Biochemist: The target is a regulatory protein from Murinocardiopsis flavida: MRFPVDVSALTFRVAVPPREVLDFESGKPKTRADGTAQWRVGLMAMDGSEAELIRVNVPGPVTLAADESVSVVGMSCLHWSMGDRSGMSFSADRIAAAKPAASSGSASGGAK

The starting binder is this nanobody, numbered sequentially rather than by an antibody scheme: QVQLVESGGGLVQAGGSLRLSCAASGFFLSDSFVYWYRQAPGKEREWVAAIYSDEWEERYADSVKGRFTISRDNAKNTVYLQMNSLKPEDTAVYYCNVFKRIEENRFRIYWGQGTQVTVSA

This is the structural model for those sequences.
């Protein structure tokens, strides 16, 4: 089942730059159900004291530099299980550079 | 007990050089992500440089490329920021930011206290 994820208490930094996901057997680009290309980004999800490296699927192409702060829109998590293995697969509708163009007082997710 | 100690800041004239150090105790920097940030008076803290645990991958902000070099000495458990061709706009408090690995994909975030760099015209 896929659950929406509230990211309002988190900030994100790029750890692994965006890469196109390829189908393992064919070597061809993997597409999402709506036909868009699937890309994957490694993000450090940070709560101020700790961080976790997560891989996030996103429609692409996406250009982001490593170590860049980013905003994440529409994050969800798919909980999957196969036999006695289980895990979580993260997706987002959009990942973009975190730039407060007009608002210099805007900080990461701890600003409220 | 985990500690980060920055050192090497000071007053220098434009065109001069400084080397900042970030020494860690209580854990190994070789297994950590290490960043340098700086904050000038009245400005937001900004990223300057990064070095990964696997090494060799060093990254720099555009404003410091070609002038600053980040490096690591694992025997001394220390990360360095060599700053050459310093400009007045490099004046800031410089912070070491370390992500200490606690599990395969989990990290504890540490900030040093900062070291002042002042570049006079």
């Amino acid at each position: 089942m896929r659950f929406p994820v509230d990211v309002s208490a988190l900030t994100f930094r790029v750890a692994v730059p965006p890469r196109e996901v390829l189908d393992f057997e064919s070597g061809k680009p993997k597409t999402r159900a709506d036909g868009t290309a699937q890309w994957r980004v490694g993000l450090m999800a940070m709560d101020g004291s700790e961080a976790e490296l997560i891989r996030v699927n996103v429609p692409g192409p996406v250009t982001l530099a490593a170590d860049e702060s980013v905003s994440v829109v529409g994050m969800s998590c798919l909980h999957w299980s196969m036999g006695d293995r289980s895990g979580m697969s993260f997706s987002a509708d959009r990942i973009a550079a975190a730039k407060p163009a007009a608002s210099s007082g805007s900080a990461s997710g701890g600003a409220k | 007990q985990v500690q980060l100690v920055e050192s090497g800041g000071g007053l220098v004239q434009a065109g001069g050089s400084l080397r900042l150090s970030c020494a860690a105790s209580g854990f190994f920097l070789s297994d950590s992500f290490v960043y340098w940030y700086r904050q000038a008076p009245g400005k937001e803290r900004e990223w300057v440089a990064a070095i990964y645990s696997d090494e060799w991958e060093e990254r720099y902000a555009d404003s410091v490329k070609g002038r600053f070099t980040i490096s690591r000495d694992n025997a001394k458990n220390t990360v360095y920021l060599q700053m050459n061709s310093l400009k007045p706009e490099d004046t800031a408090v410089y912070y070491c930011n370390v992500f200490k690995r606690i599990e395969e994909n989990r990290f504890r975030i540490y900030w040093g206290q900062g070291t002042q760099v002042t570049v006079s015209a």

Structural biologist: All structures and binding effects here are predictions from modelled interfaces, not measurements.

Biochemist: Does E104P, in the binder's CDR3, make a better binder than the starting design?

Structural biologist: E104 has no consistent contact with the target. No, the two are predicted to be on par. Proline makes no lasting contact either, so this position seems to tolerate losing a charge and stiffening the backbone. The starting design remains the parent, the best so far.

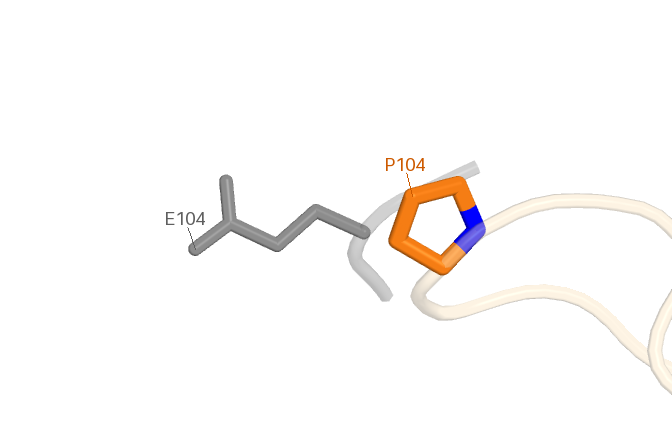
E104P is shown with the old side chain gray and the new one orange; target residues, blue in close-ups, are too distant to appear here. Throughout, dashed lines are the polar contacts of just the one model drawn; the text goes by what most predictions agree on, which may be fewer bonds.

Biochemist: True or false: I102L+N105R+I109Y would favor binding.

Structural biologist: In CDR3, I102 grazes target E50, and N105 pairs backbones with target L53. I109 nestles against target M46, S49, E50 and A51, with a backbone hydrogen bond to that serine. False; predicted binding is far weaker. No reliable pose emerges. Tyrosine may be too bulky at 109, but its effect isn't isolated.

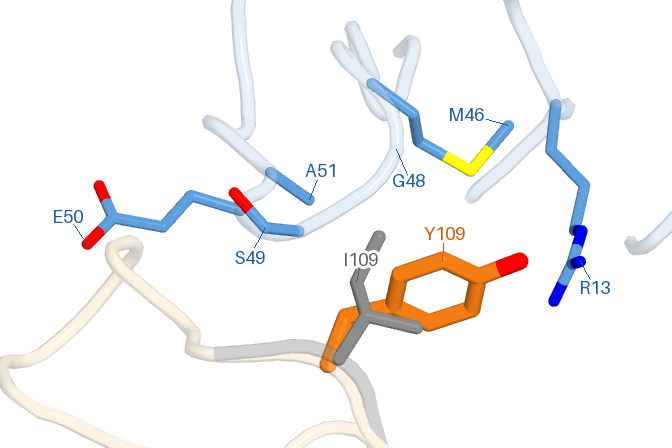
I109Y is overlaid on the parent's pose near target R13, M46, S49, E50 and A51.

Biochemist: What's the verdict on Y52T, in CDR2?

Structural biologist: Y52 hydrogen-bonds to target D67 and the backbone of target A15. Favorable: binding is predicted to strengthen, and this variant becomes the parent. Threonine makes no persistent contact, so new interactions don't explain the gain. Perhaps accommodating the ring costs more than its hydrogen bonds repay.

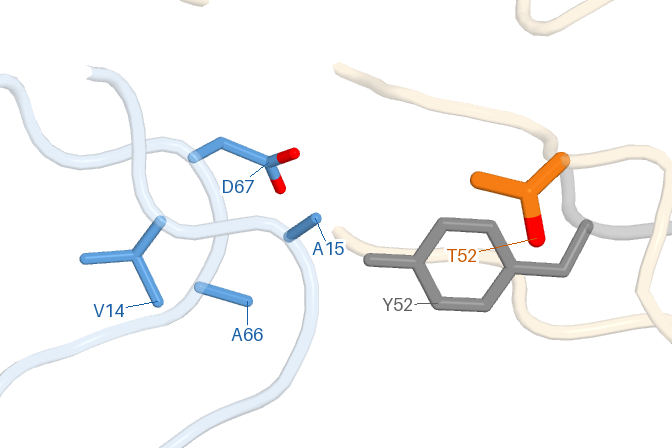
Y52T appears with target V14, A15, A66 and D67.

Biochemist: How does K100R+N105R affect affinity?

Structural biologist: K100, in CDR3, has no regular partner, while N105 rests on target L53 and bonds to its backbone. There is no discernible predicted effect, so the parent stays. R100 is equally unengaged, and R105 loses the packing but keeps the backbone bond, which probably depends little on the side chain.

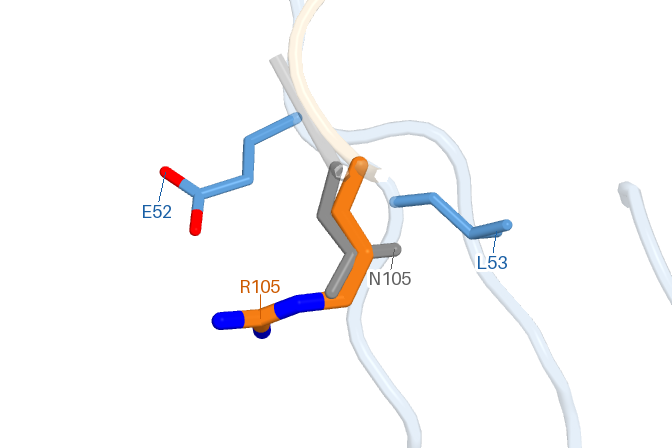
N105R is shown beside target E52 and L53.

Biochemist: Is the F33W variant a better binder than the parent?

Structural biologist: F33, in CDR1, lies against target M44. No, they are computed to be about level, and the replacement isn't kept. The larger ring reaches target A15 as well as M44 and the pose shifts, with no evident net benefit.

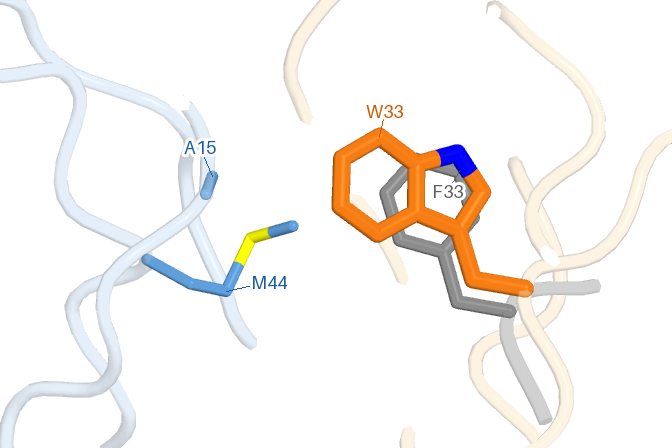
F33W is drawn with target A15 and M44.

Biochemist: True or false: I109E would favor binding.

Structural biologist: I109 sits against target M46 and the stretch from S49 to A51. False; it is predicted to disfavor binding. Glutamate forms a salt bridge with target R13 and still holds S49, but loses the packing on M46, E50 and A51. The pose moves, bringing binder Y37 onto target D67 and separating binder R59 from it. The new bridge apparently cannot repay the lost hydrophobic fit.

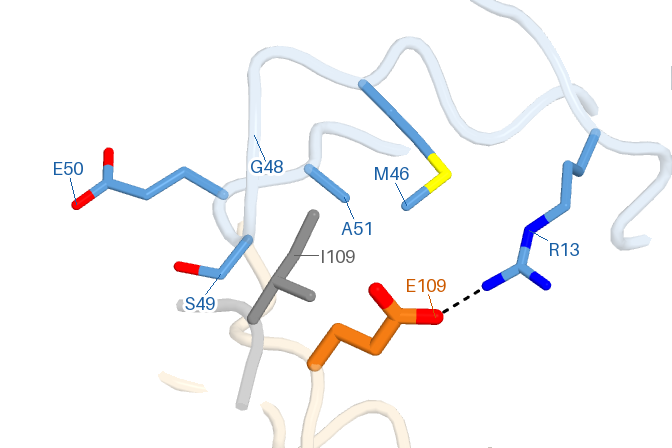
I109E appears among target R13, M46, S49, E50 and A51.

Biochemist: What's the verdict on F107L?

Structural biologist: F107, in CDR3, leans on target M44 and pairs backbones with target A51. Unfavorable: weaker predicted binding. Leucine keeps the backbone bond, but in a shifted pose it meets target A51 and L53 instead of M44. Aromatic rings pack well against methionine, which may be why a smaller hydrophobic side chain falls short.

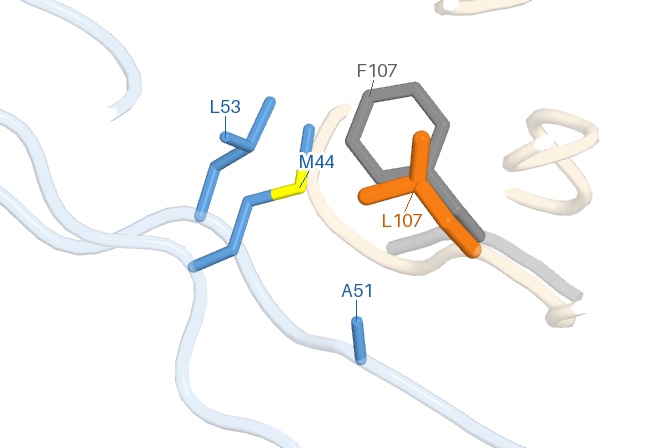
F107L is shown with target M44, A51 and L53.

Biochemist: What does N105K+R106Y+R108H do to affinity?

Structural biologist: N105 contacts target L53. Both CDR3 arginines form salt bridges with target E50, and R106 also lies along target E52. Predicted affinity drops sharply. K105 keeps the backbone bond, Y106 hydrogen-bonds to target E52, and H108 to target E50. Both bridges disappear, suggesting that hydrogen bonds are poor substitutes on this acidic strand, though the replacements can't be separated here.

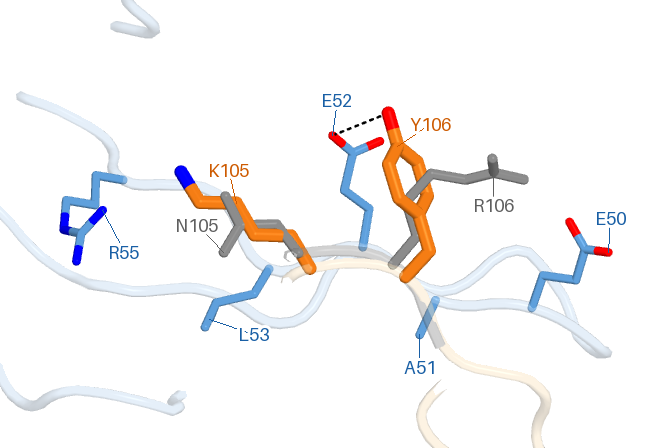
N105K+R106Y is drawn along target E50, A51, E52, L53 and R55.

Biochemist: Does Y35G+R108N+I109V give a better binder?

Structural biologist: Y35, in CDR1, touches target D67, R108 pairs with target E50, and I109 covers the patch around target M46. No, it is predicted to be much poorer. The variant has no convincing pose. Removing a ring, a charge and a methyl group together may strip away too much of the interface.

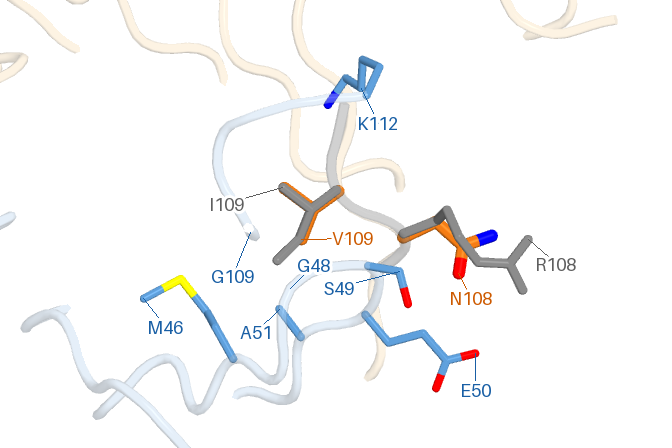
R108N+I109V appears near target M46, S49, E50 and A51.

Biochemist: True or false: F33L+Y35L would favor binding.

Structural biologist: These CDR1 rings meet target M44 and D67, respectively. False; the prediction is strongly unfavorable. Both leucines merely brush target R13, which also loses its packing with binder Y37 and its hydrogen bond with binder N97. One or both rings may help seat their neighbors around that arginine.

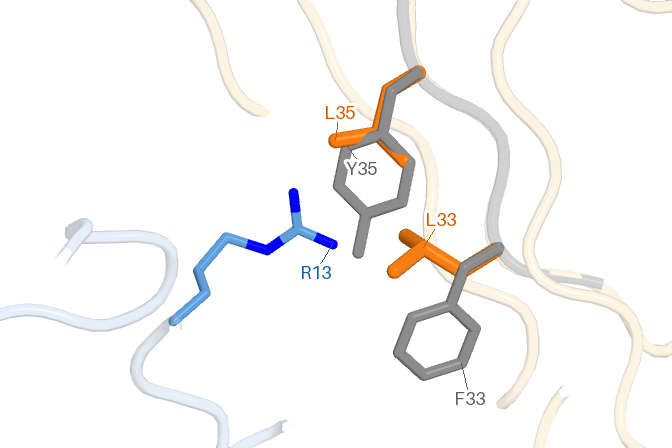
F33L+Y35L is shown beside target R13, with the parent overlaid on the variant's pose.

Biochemist: What's the verdict on R106N?

Structural biologist: R106 has a salt bridge to target E50 and rests against target E52. Unfavorable: binding is expected to weaken. Asparagine only skims target E50, A51 and E52. Since this replacement stands alone, it suggests that arginine's reach, charge or both matter here.

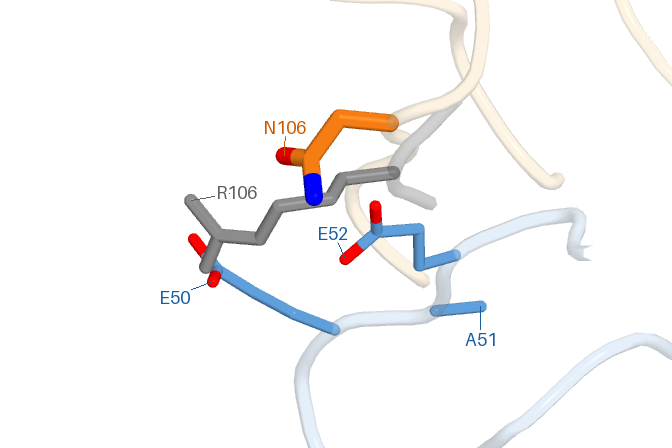
R106N is drawn with target E50, A51 and E52.

Biochemist: How does affinity respond to A50L+F99S+N105R?

Structural biologist: A50, in CDR2, scarcely reaches target D67. F99, in CDR3, sits among target R13, M44, M46 and A51, and N105 adjoins target L53. Computed affinity falls steeply, with no dependable pose. N105R is tolerated in an earlier variant, so I suspect the loss of the central ring, crowding by leucine, or both.

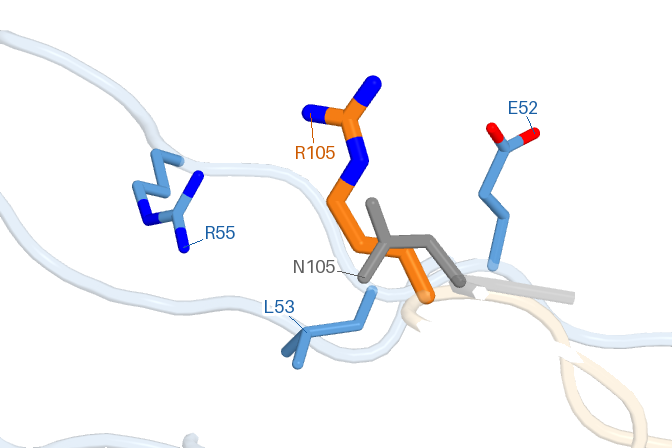
N105R appears beside target E52, L53 and R55.

Biochemist: Is F33W+E55K+N105R a better binder than the parent?

Structural biologist: F33 contacts target M44, N105 contacts target L53, and E55, in CDR2, has no stable partner. Yes, it is predicted to bind better, and it becomes the parent. W33 adds target A15, R105 keeps both packing and backbone bonding with target L53, and binder R59 gains packing against target D67. K55 stays unengaged. The other two replacements appear in neutral variants earlier, so the charge reversal or the combination could be responsible.

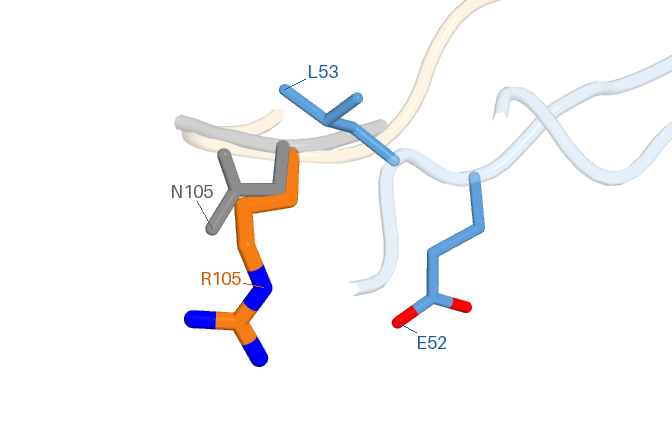
N105R is shown next to target E52 and L53.

Biochemist: True or false: Y35D+R105V would favor binding.

Structural biologist: In this parent, Y35 lies against target R13 and D67, and R105 against target L53. False; modelled binding is far weaker. V105 keeps the backbone bond and touches target E52 and L53. D35 forms a salt bridge with target R13, but that arginine loses packing with binder Y37 and F99 and its hydrogen bond with binder N97. Disturbing this arrangement is the likelier cause.

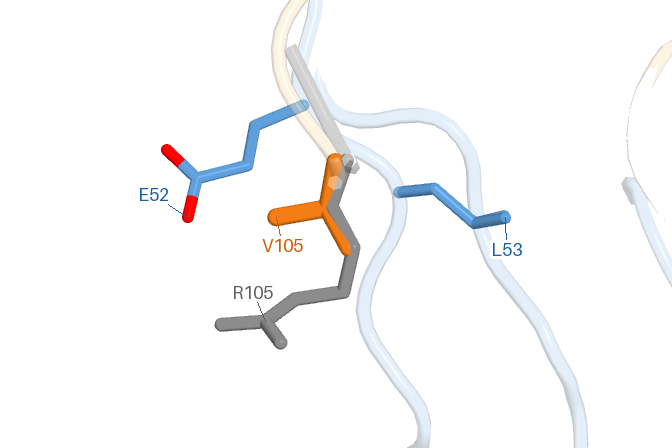
R105V is drawn beside target E52 and L53.

Biochemist: What's the verdict on I102L+I109R?

Structural biologist: I102 lightly touches target E50, while I109 fits between target M46 and the S49 to A51 stretch. Unfavorable: much weaker predicted binding. There is no trustworthy pose to inspect. A long, charged side chain probably suits 109 poorly, although I102L may contribute.

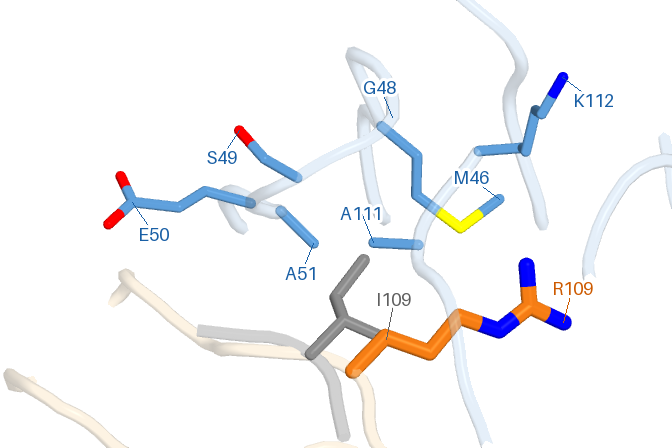
I109R appears with target M46, S49, E50 and A51.

Biochemist: What effect does Y35M+R59N+I109V have on affinity?

Structural biologist: Y35 meets target R13 and D67. R59, in CDR2, rests on target A66 and forms a salt bridge with D67, and I109 sits by target M46. Predicted affinity decreases greatly, and the pose is uncertain. Altering several contact points at once may be the trouble, but no single replacement can be blamed.

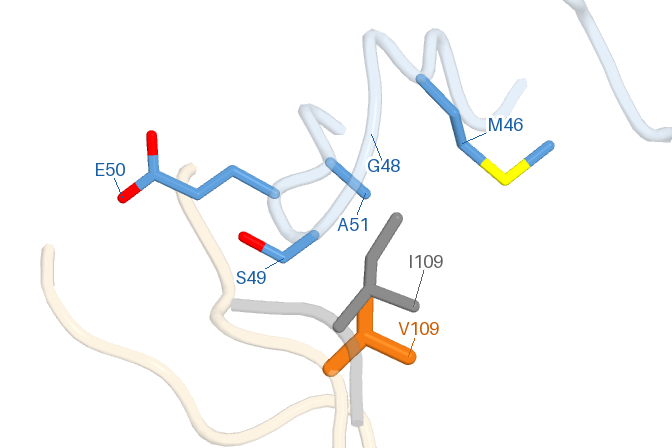
I109V is shown near target M46, G48, S49, E50 and A51.

Biochemist: Does T52Y+I109E make a better binder?

Structural biologist: T52 has no lasting contact, and I109 occupies its patch by target M46. No, it is expected to be far poorer, and no credible pose appears. The variant undoes one favorable replacement and repeats an unfavorable one, so the penalties plausibly accumulate.

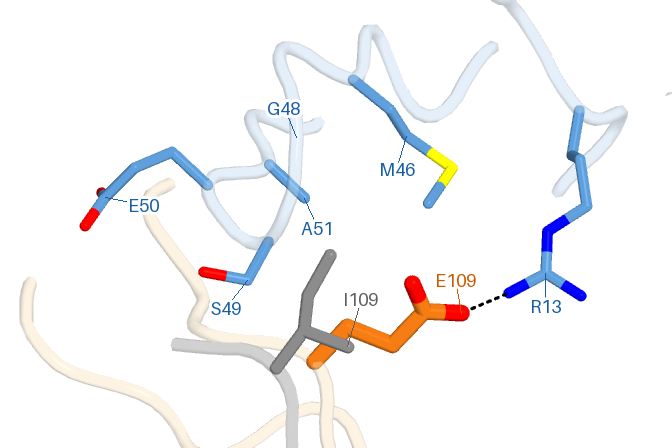
I109E is drawn among target R13, M46, S49, E50 and A51.

Biochemist: True or false: V34L+K100E would favor binding.

Structural biologist: Neither V34 in CDR1 nor K100 in CDR3 consistently touches the target. True, by prediction, and this variant becomes the parent. The new residues don't engage the target either, while binder Y35 loses its packing on target D67 and binder R108 its salt bridge with target E50. The contacts don't explain the gain; an indirect effect on loop shape is possible.

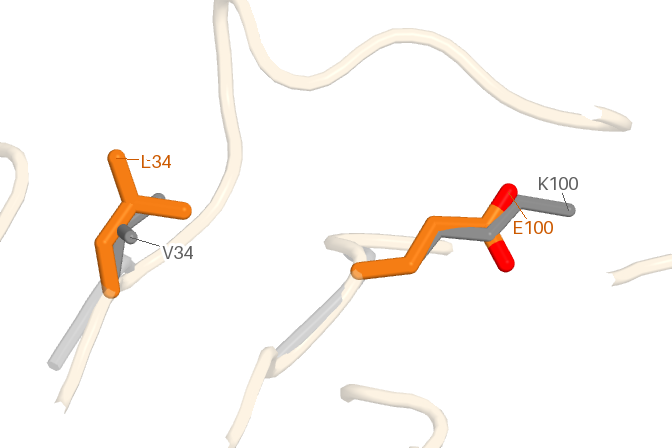
V34L+K100E is shown with no target residue near enough to draw.

Biochemist: What's the verdict on A50K+N97W+I109L?

Structural biologist: A50 just reaches target D67, N97 in CDR3 hydrogen-bonds to target R13, and I109 lies by target M46. Unfavorable: far weaker computed binding. K50 gains a salt bridge with target D67, and L109 keeps isoleucine's contacts. W97 meets target M46 but gives up the bond to R13, and binder W33, Y37 and W47 lose packing on target A15, R13 and D67, respectively. Added bulk at 97 or 50 may pry this face away.

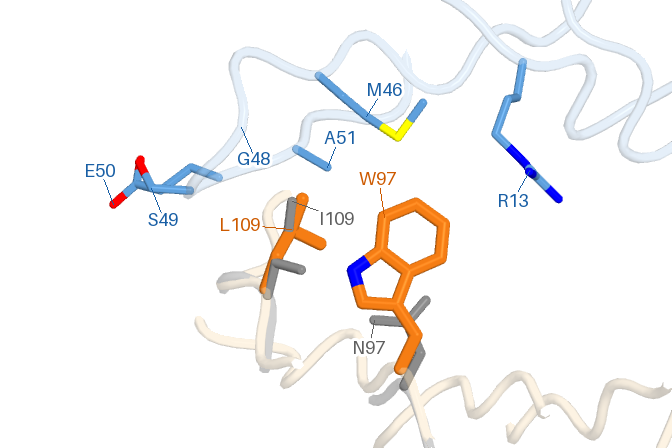
N97W+I109L appears near target R13, M46, S49 and A51, with the parent overlaid on the variant's pose.

Biochemist: Which design comes out best overall?

Structural biologist: It carries F33W+V34L+Y52T+E55K+K100E+N105R, has a confidently modelled interface, and is predicted to bind far better than the starting design: QVQLVESGGGLVQAGGSLRLSCAASGFFLSDSWLYWYRQAPGKEREWVAAITSDKWEERYADSVKGRFTISRDNAKNTVYLQMNSLKPEDTAVYYCNVFERIEERRFRIYWGQGTQVTVSA

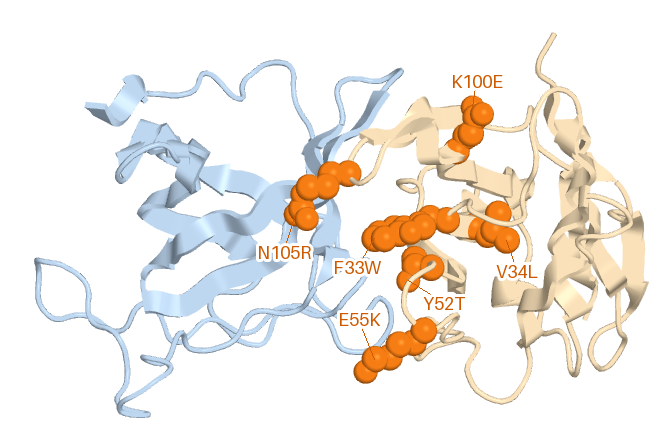
The whole complex shows the target in pale blue and the binder in pale orange, with side chains that differ from the start as orange spheres.

Biochemist: What does this target want from a binder?

Structural biologist: The predictions favor a CDR3 whose backbone at 105, 107 and 109 pairs with target L53, A51 and S49. Along it, single replacements support a long, positive side chain at 106 for target E50, an aromatic ring at 107 for target M44, and a hydrophobic residue like isoleucine at 109 for target M46. Position 105 accepts asparagine or arginine.

They also favor rings at 33 and 99 over the target's methionines, tyrosine at 35, and a small polar residue at 97, although that evidence comes mostly from combined replacements. Binder N97, F99 and framework Y37 surround target R13, while binder R59 and framework W47 hold target D67. Threonine is preferred to tyrosine at 52, and positions without direct contacts are worth exploring.

The predictions argue against putting a charge at 109, shrinking the interface rings at 33, 35, 99 or 107, or disturbing the residues around target R13. Variants that gain a salt bridge while sacrificing that packing are consistently predicted to bind more weakly.